A nanobody series against the protein component of bacterial ribonuclease P

The surface covered by this nanobody lies on the protein component of bacterial ribonuclease P and has two parts. One is a helix face that carries aliphatic side chains beside basic ones, and the other is the end of a strand with the polar loop that follows it. All structures and binding outcomes described here were estimated by computation, and none was measured.

Target sequence: MALKLFTIKKRSTFVMVRKLGSYIKGKNINVQILHNQNLEKSIGVGYTASKKIGNAVKRNKAKRIMRELARKIIINGKINSYYVLIAKSSLLDEKFSNLLIELKEKIND

Starting nanobody sequence: EVQVVESGGGLVQPGGSLRLSCAASGFGFDFSGTVLAWYRQAPGNQHERVAIIGPGGGTSYRDSVKGRFTISRDNAKNTGYLQMNSLKSEDTAVYYCATLSLGGGDDEDGKLYWGQGTQVTVSS

Residues are numbered sequentially along each chain, without an antibody scheme. In the starting model, the binder's Val35, Leu100 and Leu102 lay against the target helix, while its Tyr39, Asp109 and Gly110 made polar contacts there. The binder's Arg49, Ser60 and Asp63 engaged the strand and loop. Each mutant was made from the best design so far, the incumbent, and compared with it.

Mutant 1. Glu108Asp shortened an acidic CDR3 side chain that had no steady contact with the target. With this edit made, the nanobody was predicted to bind about equally well, and the incumbent stood. Asp108 only grazed the target's Arg11, Val15 and Arg18, probably too lightly to matter.

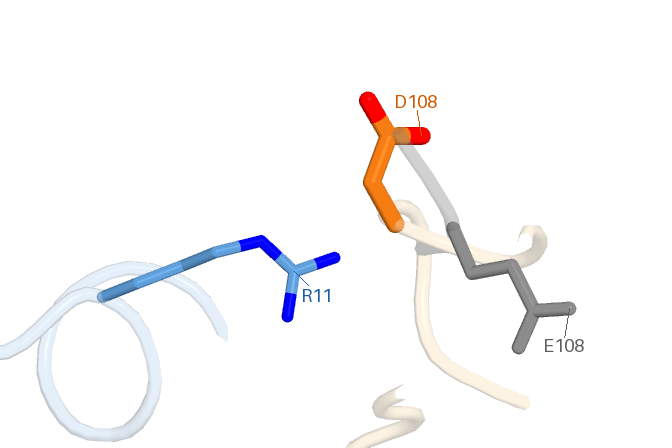
Glu108Asp is shown near target Arg11, with the old side chain in gray, the new one in orange and the target residue in blue. Only one of the repeated predictions is pictured each time, with dashes for its possible hydrogen bonds; the text follows the consensus of the predictions, so the two can differ.

Mutant 2. Ser60Arg replaced a CDR2 serine that hydrogen-bonded to the backbone of target Asn36 and both bonded to and rested against Gln37. Predicted binding was impaired, and the edit was dropped. The mutant could not be placed on the target with confidence, so its contacts are unknown. A long arginine may have lacked room where serine had sat so close to the loop.

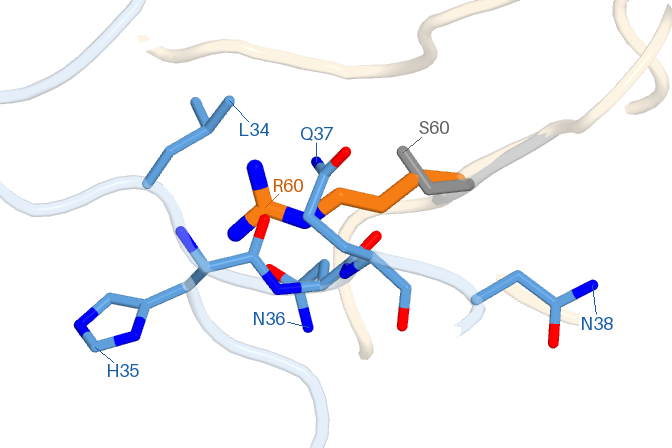
Ser60Arg is laid onto the earlier design's pose beside target residues Leu34 through Asn38.

Mutant 3. Leu100Phe put an aromatic ring in place of a CDR3 leucine that lay against Lys19 and Leu20 of the target. This variant was computed to be a weaker binder than the incumbent, and leucine stayed. No reliable bound arrangement emerged. Phenylalanine is also hydrophobic, but its larger, flat ring may have fitted the helix less well than a branched chain.

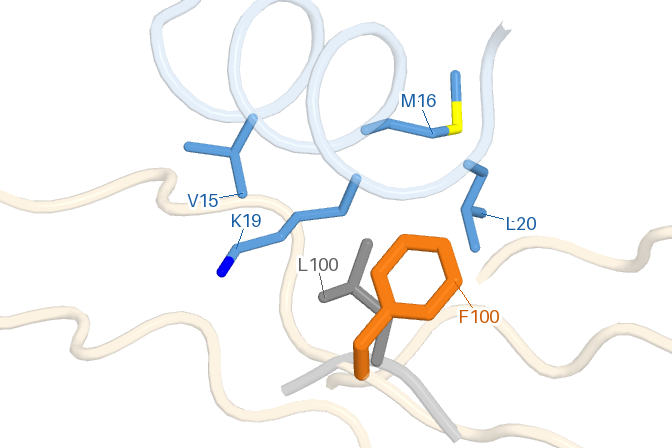
Leu100Phe is superposed on the earlier design's pose, with target Val15, Met16, Lys19 and Leu20.

Mutant 4. Leu102Trp enlarged the CDR3 residue that rested on target Val15. With tryptophan there, the nanobody was expected to bind worse, and the edit was set aside. The geometry of the complex was uncertain, though a plausible reading is that the indole was too bulky for the place leucine had occupied.

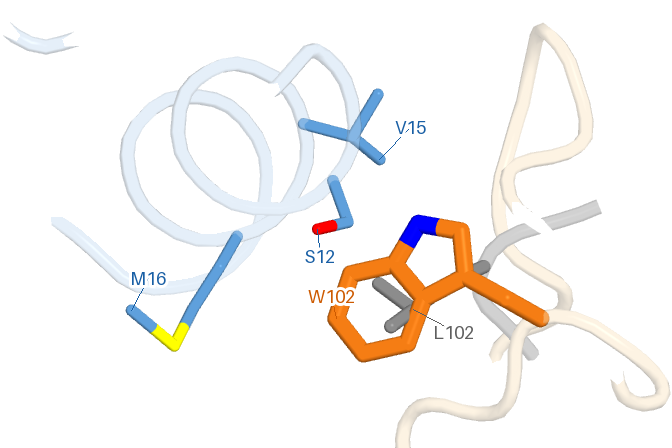
Leu102Trp is shown with target Ser12, Val15 and Met16.

Mutant 5. Gly56Asp added an acidic side chain at a CDR2 position with no steady target contact. Modelled binding suffered, so glycine was retained. The mutant had no dependable pose, and the earlier contacts do not explain the loss. Glycine allows backbone angles that other residues resist, and the loop may have needed that freedom.

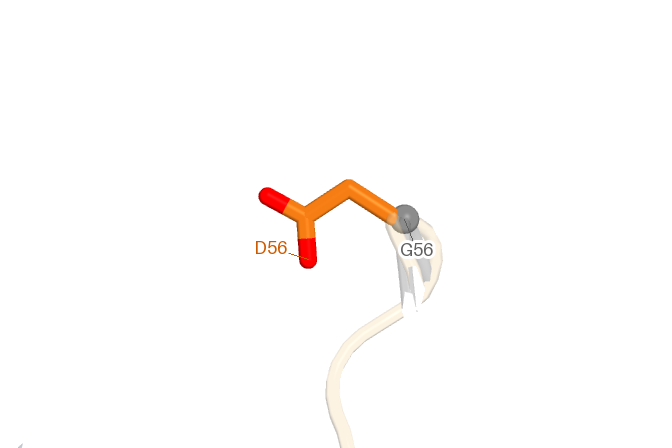
Gly56Asp is laid onto the earlier design's pose, with no target residue close enough to be drawn.

Mutant 6. Asp109Glu lengthened the CDR3 side chain that formed a salt bridge with target Arg18. The variant was a weaker predicted binder than the incumbent and was not kept. Its position on the target remained unresolved. Since the charge was unchanged, the loss suggests that the reach of the carboxylate, or aspartate's influence on the loop's shape, mattered.

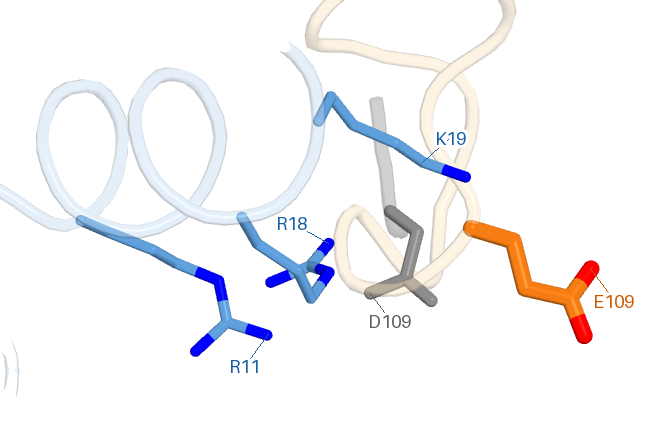
Asp109Glu is shown with target Arg11, Arg18 and Lys19.

Mutant 7. Ser60Asp put a carboxylate in place of the serine that engaged target Asn36 and Gln37. When this edit was made, the nanobody was predicted to bind worse, and the incumbent remained. No trustworthy complex was obtained. Side chains of opposite charge had now both fared poorly here, which pointed to size more than charge as the difficulty.

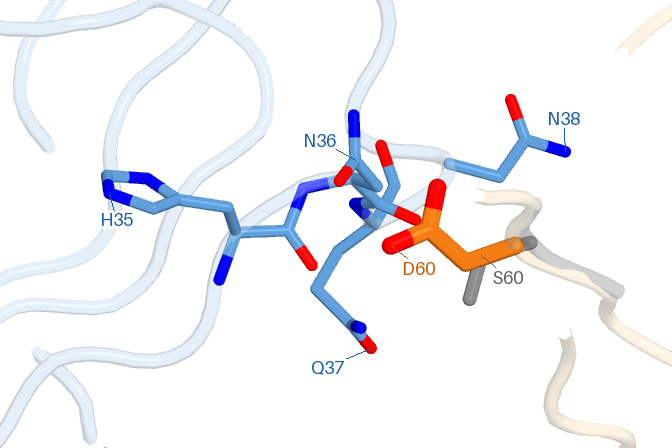
Ser60Asp is superposed on the earlier design's pose beside target His35, Asn36, Gln37 and Asn38.

Mutant 8. Gly58Asn gave an amide side chain to a CDR2 position that made no steady contact with the target. Computed binding improved, and this mutant became the incumbent. Asn58 had no steady partner either, although the binder's framework Tyr39 now leaned against target Leu20. The benefit may have been indirect, through the shape of CDR2 or the seating of the nanobody, but the contacts do not settle this.

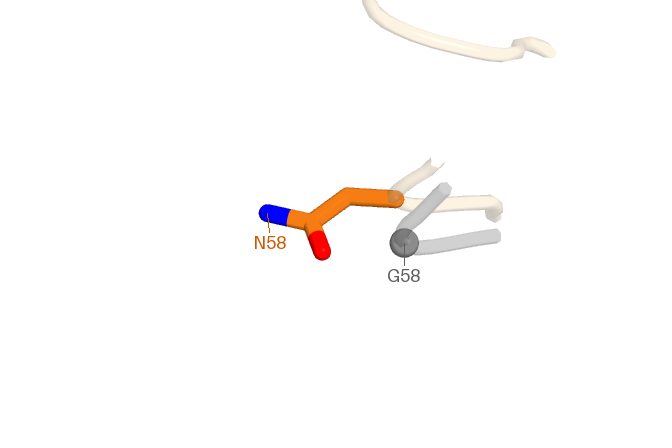
Gly58Asn is shown with no target residue near enough to be drawn.

Mutant 9. Glu108Asp was made in the Asn58 background, where the glutamate still lacked a steady target contact. The variant was modelled as a weaker binder than the incumbent and was discarded. The backbones of binder Asp108 and Gly105 both gained hydrogen bonds to target Arg11. These additions do not explain the loss, and they show that a new hydrogen bond need not mean a better design.

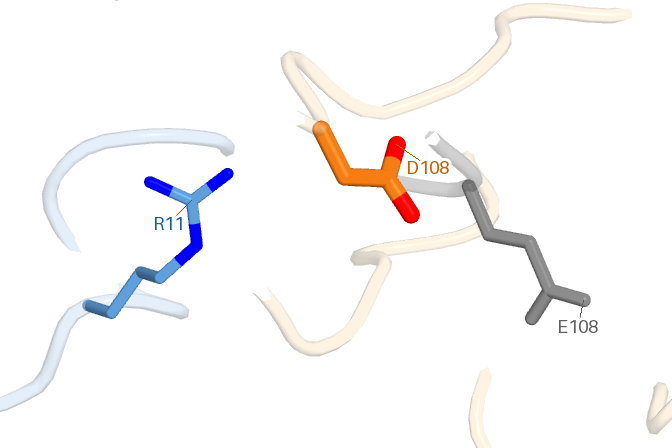
Glu108Asp is shown near target Arg11, with the old binder laid onto the new pose.

Mutant 10. Ser60Gly removed the side chain of a serine that, in this incumbent, touched and hydrogen-bonded to target Gln37. With glycine there, the nanobody was expected to bind better, and the edit was carried forward with Asn58. Gly60 only brushed target Asn36, but the binder's Asn58 now hydrogen-bonded to target Asn38 and its Val35 met target Met16. Binder Tyr39 lost its packing against target Leu20, and binder Asp63 its hydrogen bond to target Asn36. Removing the side chain probably let the nanobody settle differently against the loop, in keeping with the poor results for larger residues.

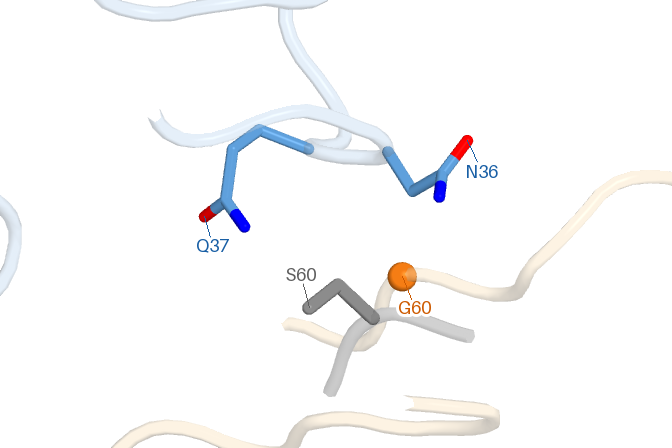
Ser60Gly is shown with target Asn36 and Gln37.

Mutant 11. Ile52Trp enlarged a CDR2 residue in light contact with the target's Met16, Leu20, Asn36 and Gln37. Predicted binding was severely impaired, and isoleucine stayed. The mutant found no convincing placement. Ile52 lay between the target's helix and loop, and its light contacts probably did not signify enough space for an indole.

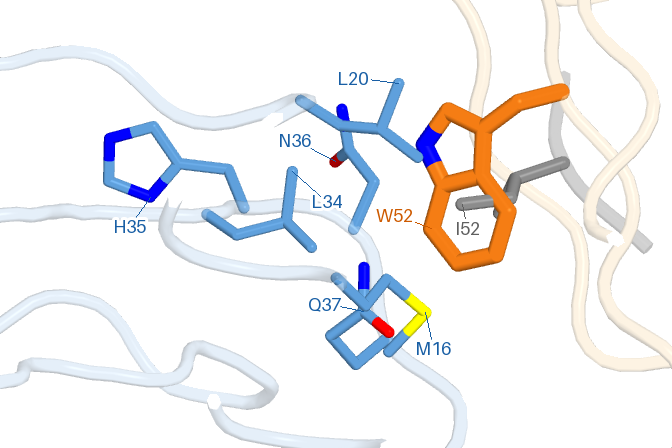
Ile52Trp is shown with target Met16, Leu20 and Leu34 through Gln37.

Mutant 12. Gly60Asn put a neutral, polar side chain where glycine had just reached target Asn36. The variant was computed to be a far weaker binder than the incumbent and was rejected. Its contacts could not be assigned reliably. Basic, acidic and neutral residues larger than serine had all lost ground here, making crowding the simplest inference.

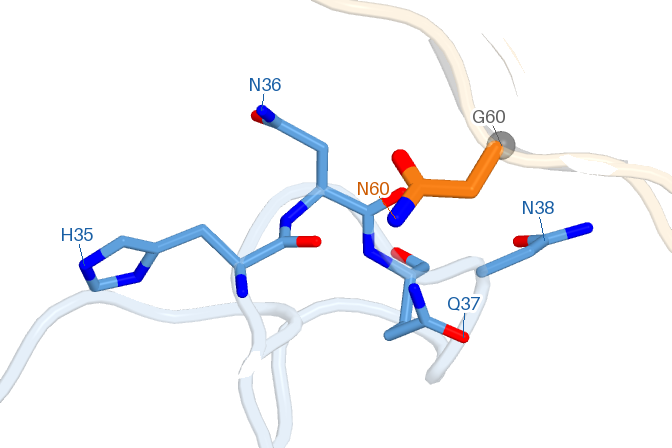
Gly60Asn is laid onto the earlier design's pose beside target His35, Asn36, Gln37 and Asn38.

Mutant 13. Glu108Asp was made in the design carrying Asn58 and Gly60, where the backbone of Glu108 hydrogen-bonded to target Arg11. With the edit in place, the nanobody was predicted to bind about as well as before, and glutamate was retained. Asp108 kept the backbone bond and added a salt bridge to Arg11, while binder Asp109 gained one to target Lys19. Such pairs may barely repay the cost of displacing water and ordering side chains, which would fit this edit's failure to help in any background.

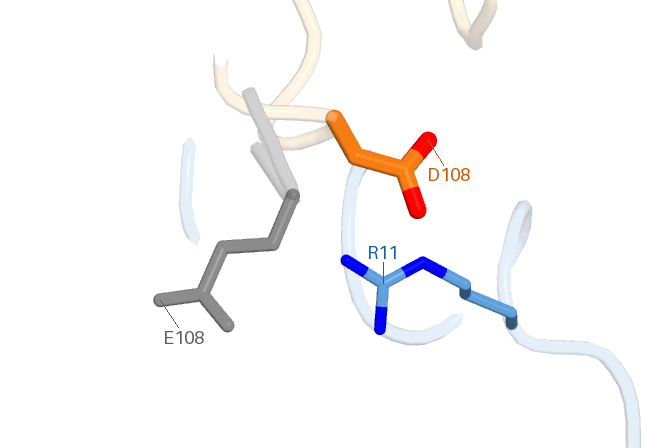
Glu108Asp is shown beside target Arg11.

Mutant 14. Thr59Leu placed a larger, nonpolar side chain at a CDR2 position that skimmed target Asn38. Modelled binding was impaired, and the incumbent stood. Leu59 formed a hydrogen bond from its own backbone to that of Asn38, but the bond between binder Asn58 and Asn38 disappeared. The exchange may have been unfavorable, or threonine may have better supported the local backbone.

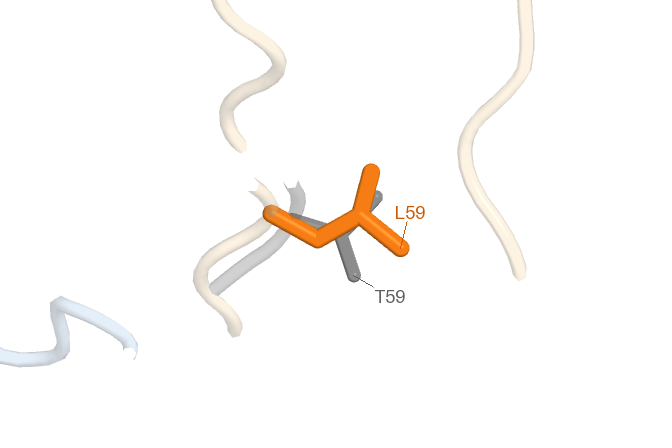
Thr59Leu is shown without target residues, none being close enough to draw.

Mutant 15. Gly110Pro altered a CDR3 residue whose backbone hydrogen-bonded to target Lys19. This variant was expected to be a much weaker binder than the incumbent, so glycine remained. No bound structure could be trusted. Proline restricts the backbone and has no amide hydrogen, and it probably disturbed the loop conformation that faced the helix.

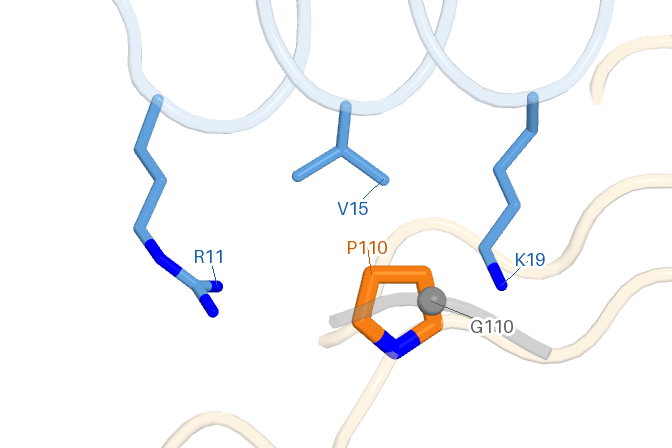
Gly110Pro is shown with target Arg11, Val15 and Lys19.

Mutant 16. Lys111Asp reversed the charge of a CDR3 residue with no steady target contact. Once so edited, the nanobody was computed to bind worse, and lysine was kept. Asp111 found no partner, although the backbone of binder Gly105 gained a hydrogen bond to target Arg11. An acid might seem suited to this basic region of the target, and the contacts leave the loss unexplained.

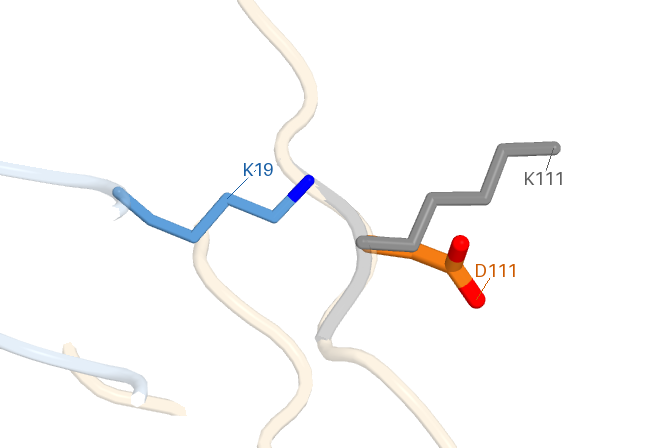
Lys111Asp is shown near target Lys19.

Mutant 17. Gly54Leu added an aliphatic side chain at a CDR2 position that had no steady contact with the target. Predicted binding was improved, and the mutant became the incumbent. Leu54 lay against target Met16, while binder Val35 lost its contact with target Leu20 and binder Tyr39 its hydrogen bond to that residue's backbone. Covering the flexible, nonpolar methionine probably outweighed these losses.

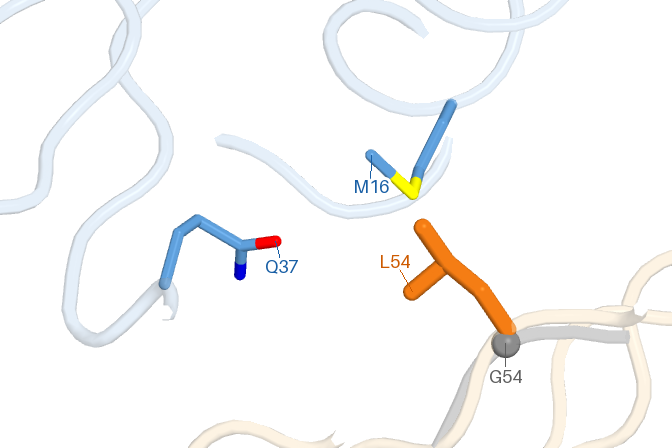
Gly54Leu is shown with target Met16 and Gln37.

The best design of the series combined Gly54Leu, Gly58Asn and Ser60Gly. It ranked far above the start in predicted binding, and its interface was modelled with moderate confidence.

Final nanobody sequence: EVQVVESGGGLVQPGGSLRLSCAASGFGFDFSGTVLAWYRQAPGNQHERVAIILPGGNTGYRDSVKGRFTISRDNAKNTGYLQMNSLKSEDTAVYYCATLSLGGGDDEDGKLYWGQGTQVTVSS

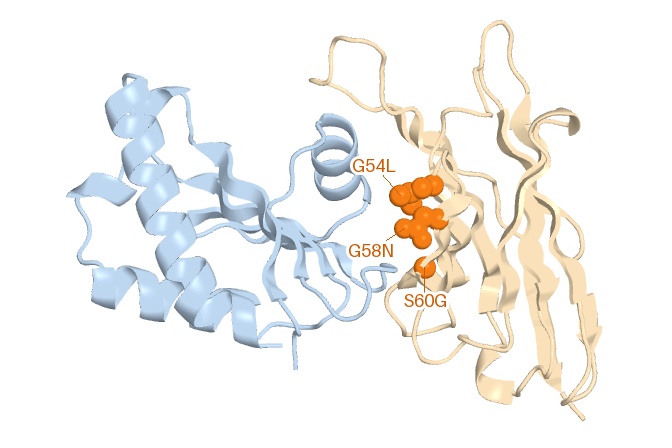
The whole final complex is shown with the target in pale blue, the binder in pale orange and the side chains that differ from the start as orange spheres.

The predictions favored a binder that covered the target helix with aliphatic side chains of moderate size. In the final model, the binder's Val35 and Leu54 met target Met16, its Leu100 spanned Met16, Lys19 and Leu20, its Leu102 met Val15, and its Leu112 met Leu20. Along the strand and loop, hydrogen-bonding side chains served. Binder Arg49, which was never varied, lay against target Leu34 and bonded to the backbone of His35, while binder Asn58 bonded to target Asn38. Glycine was the best residue tried at binder position 60.

The predictions disfavored large aromatic replacements at binder positions 52, 100 and 102, and every residue larger than serine tried at 60. They also preferred the binder's Gly56, Thr59, Asp109, Gly110 and Lys111 to the replacements tested, although none of these was among the main contacts of the final model. Extra salt bridges to the target's basic residues brought no evident gain. The favored pattern was a close aliphatic fit on the helix, with little bulk facing the polar loop.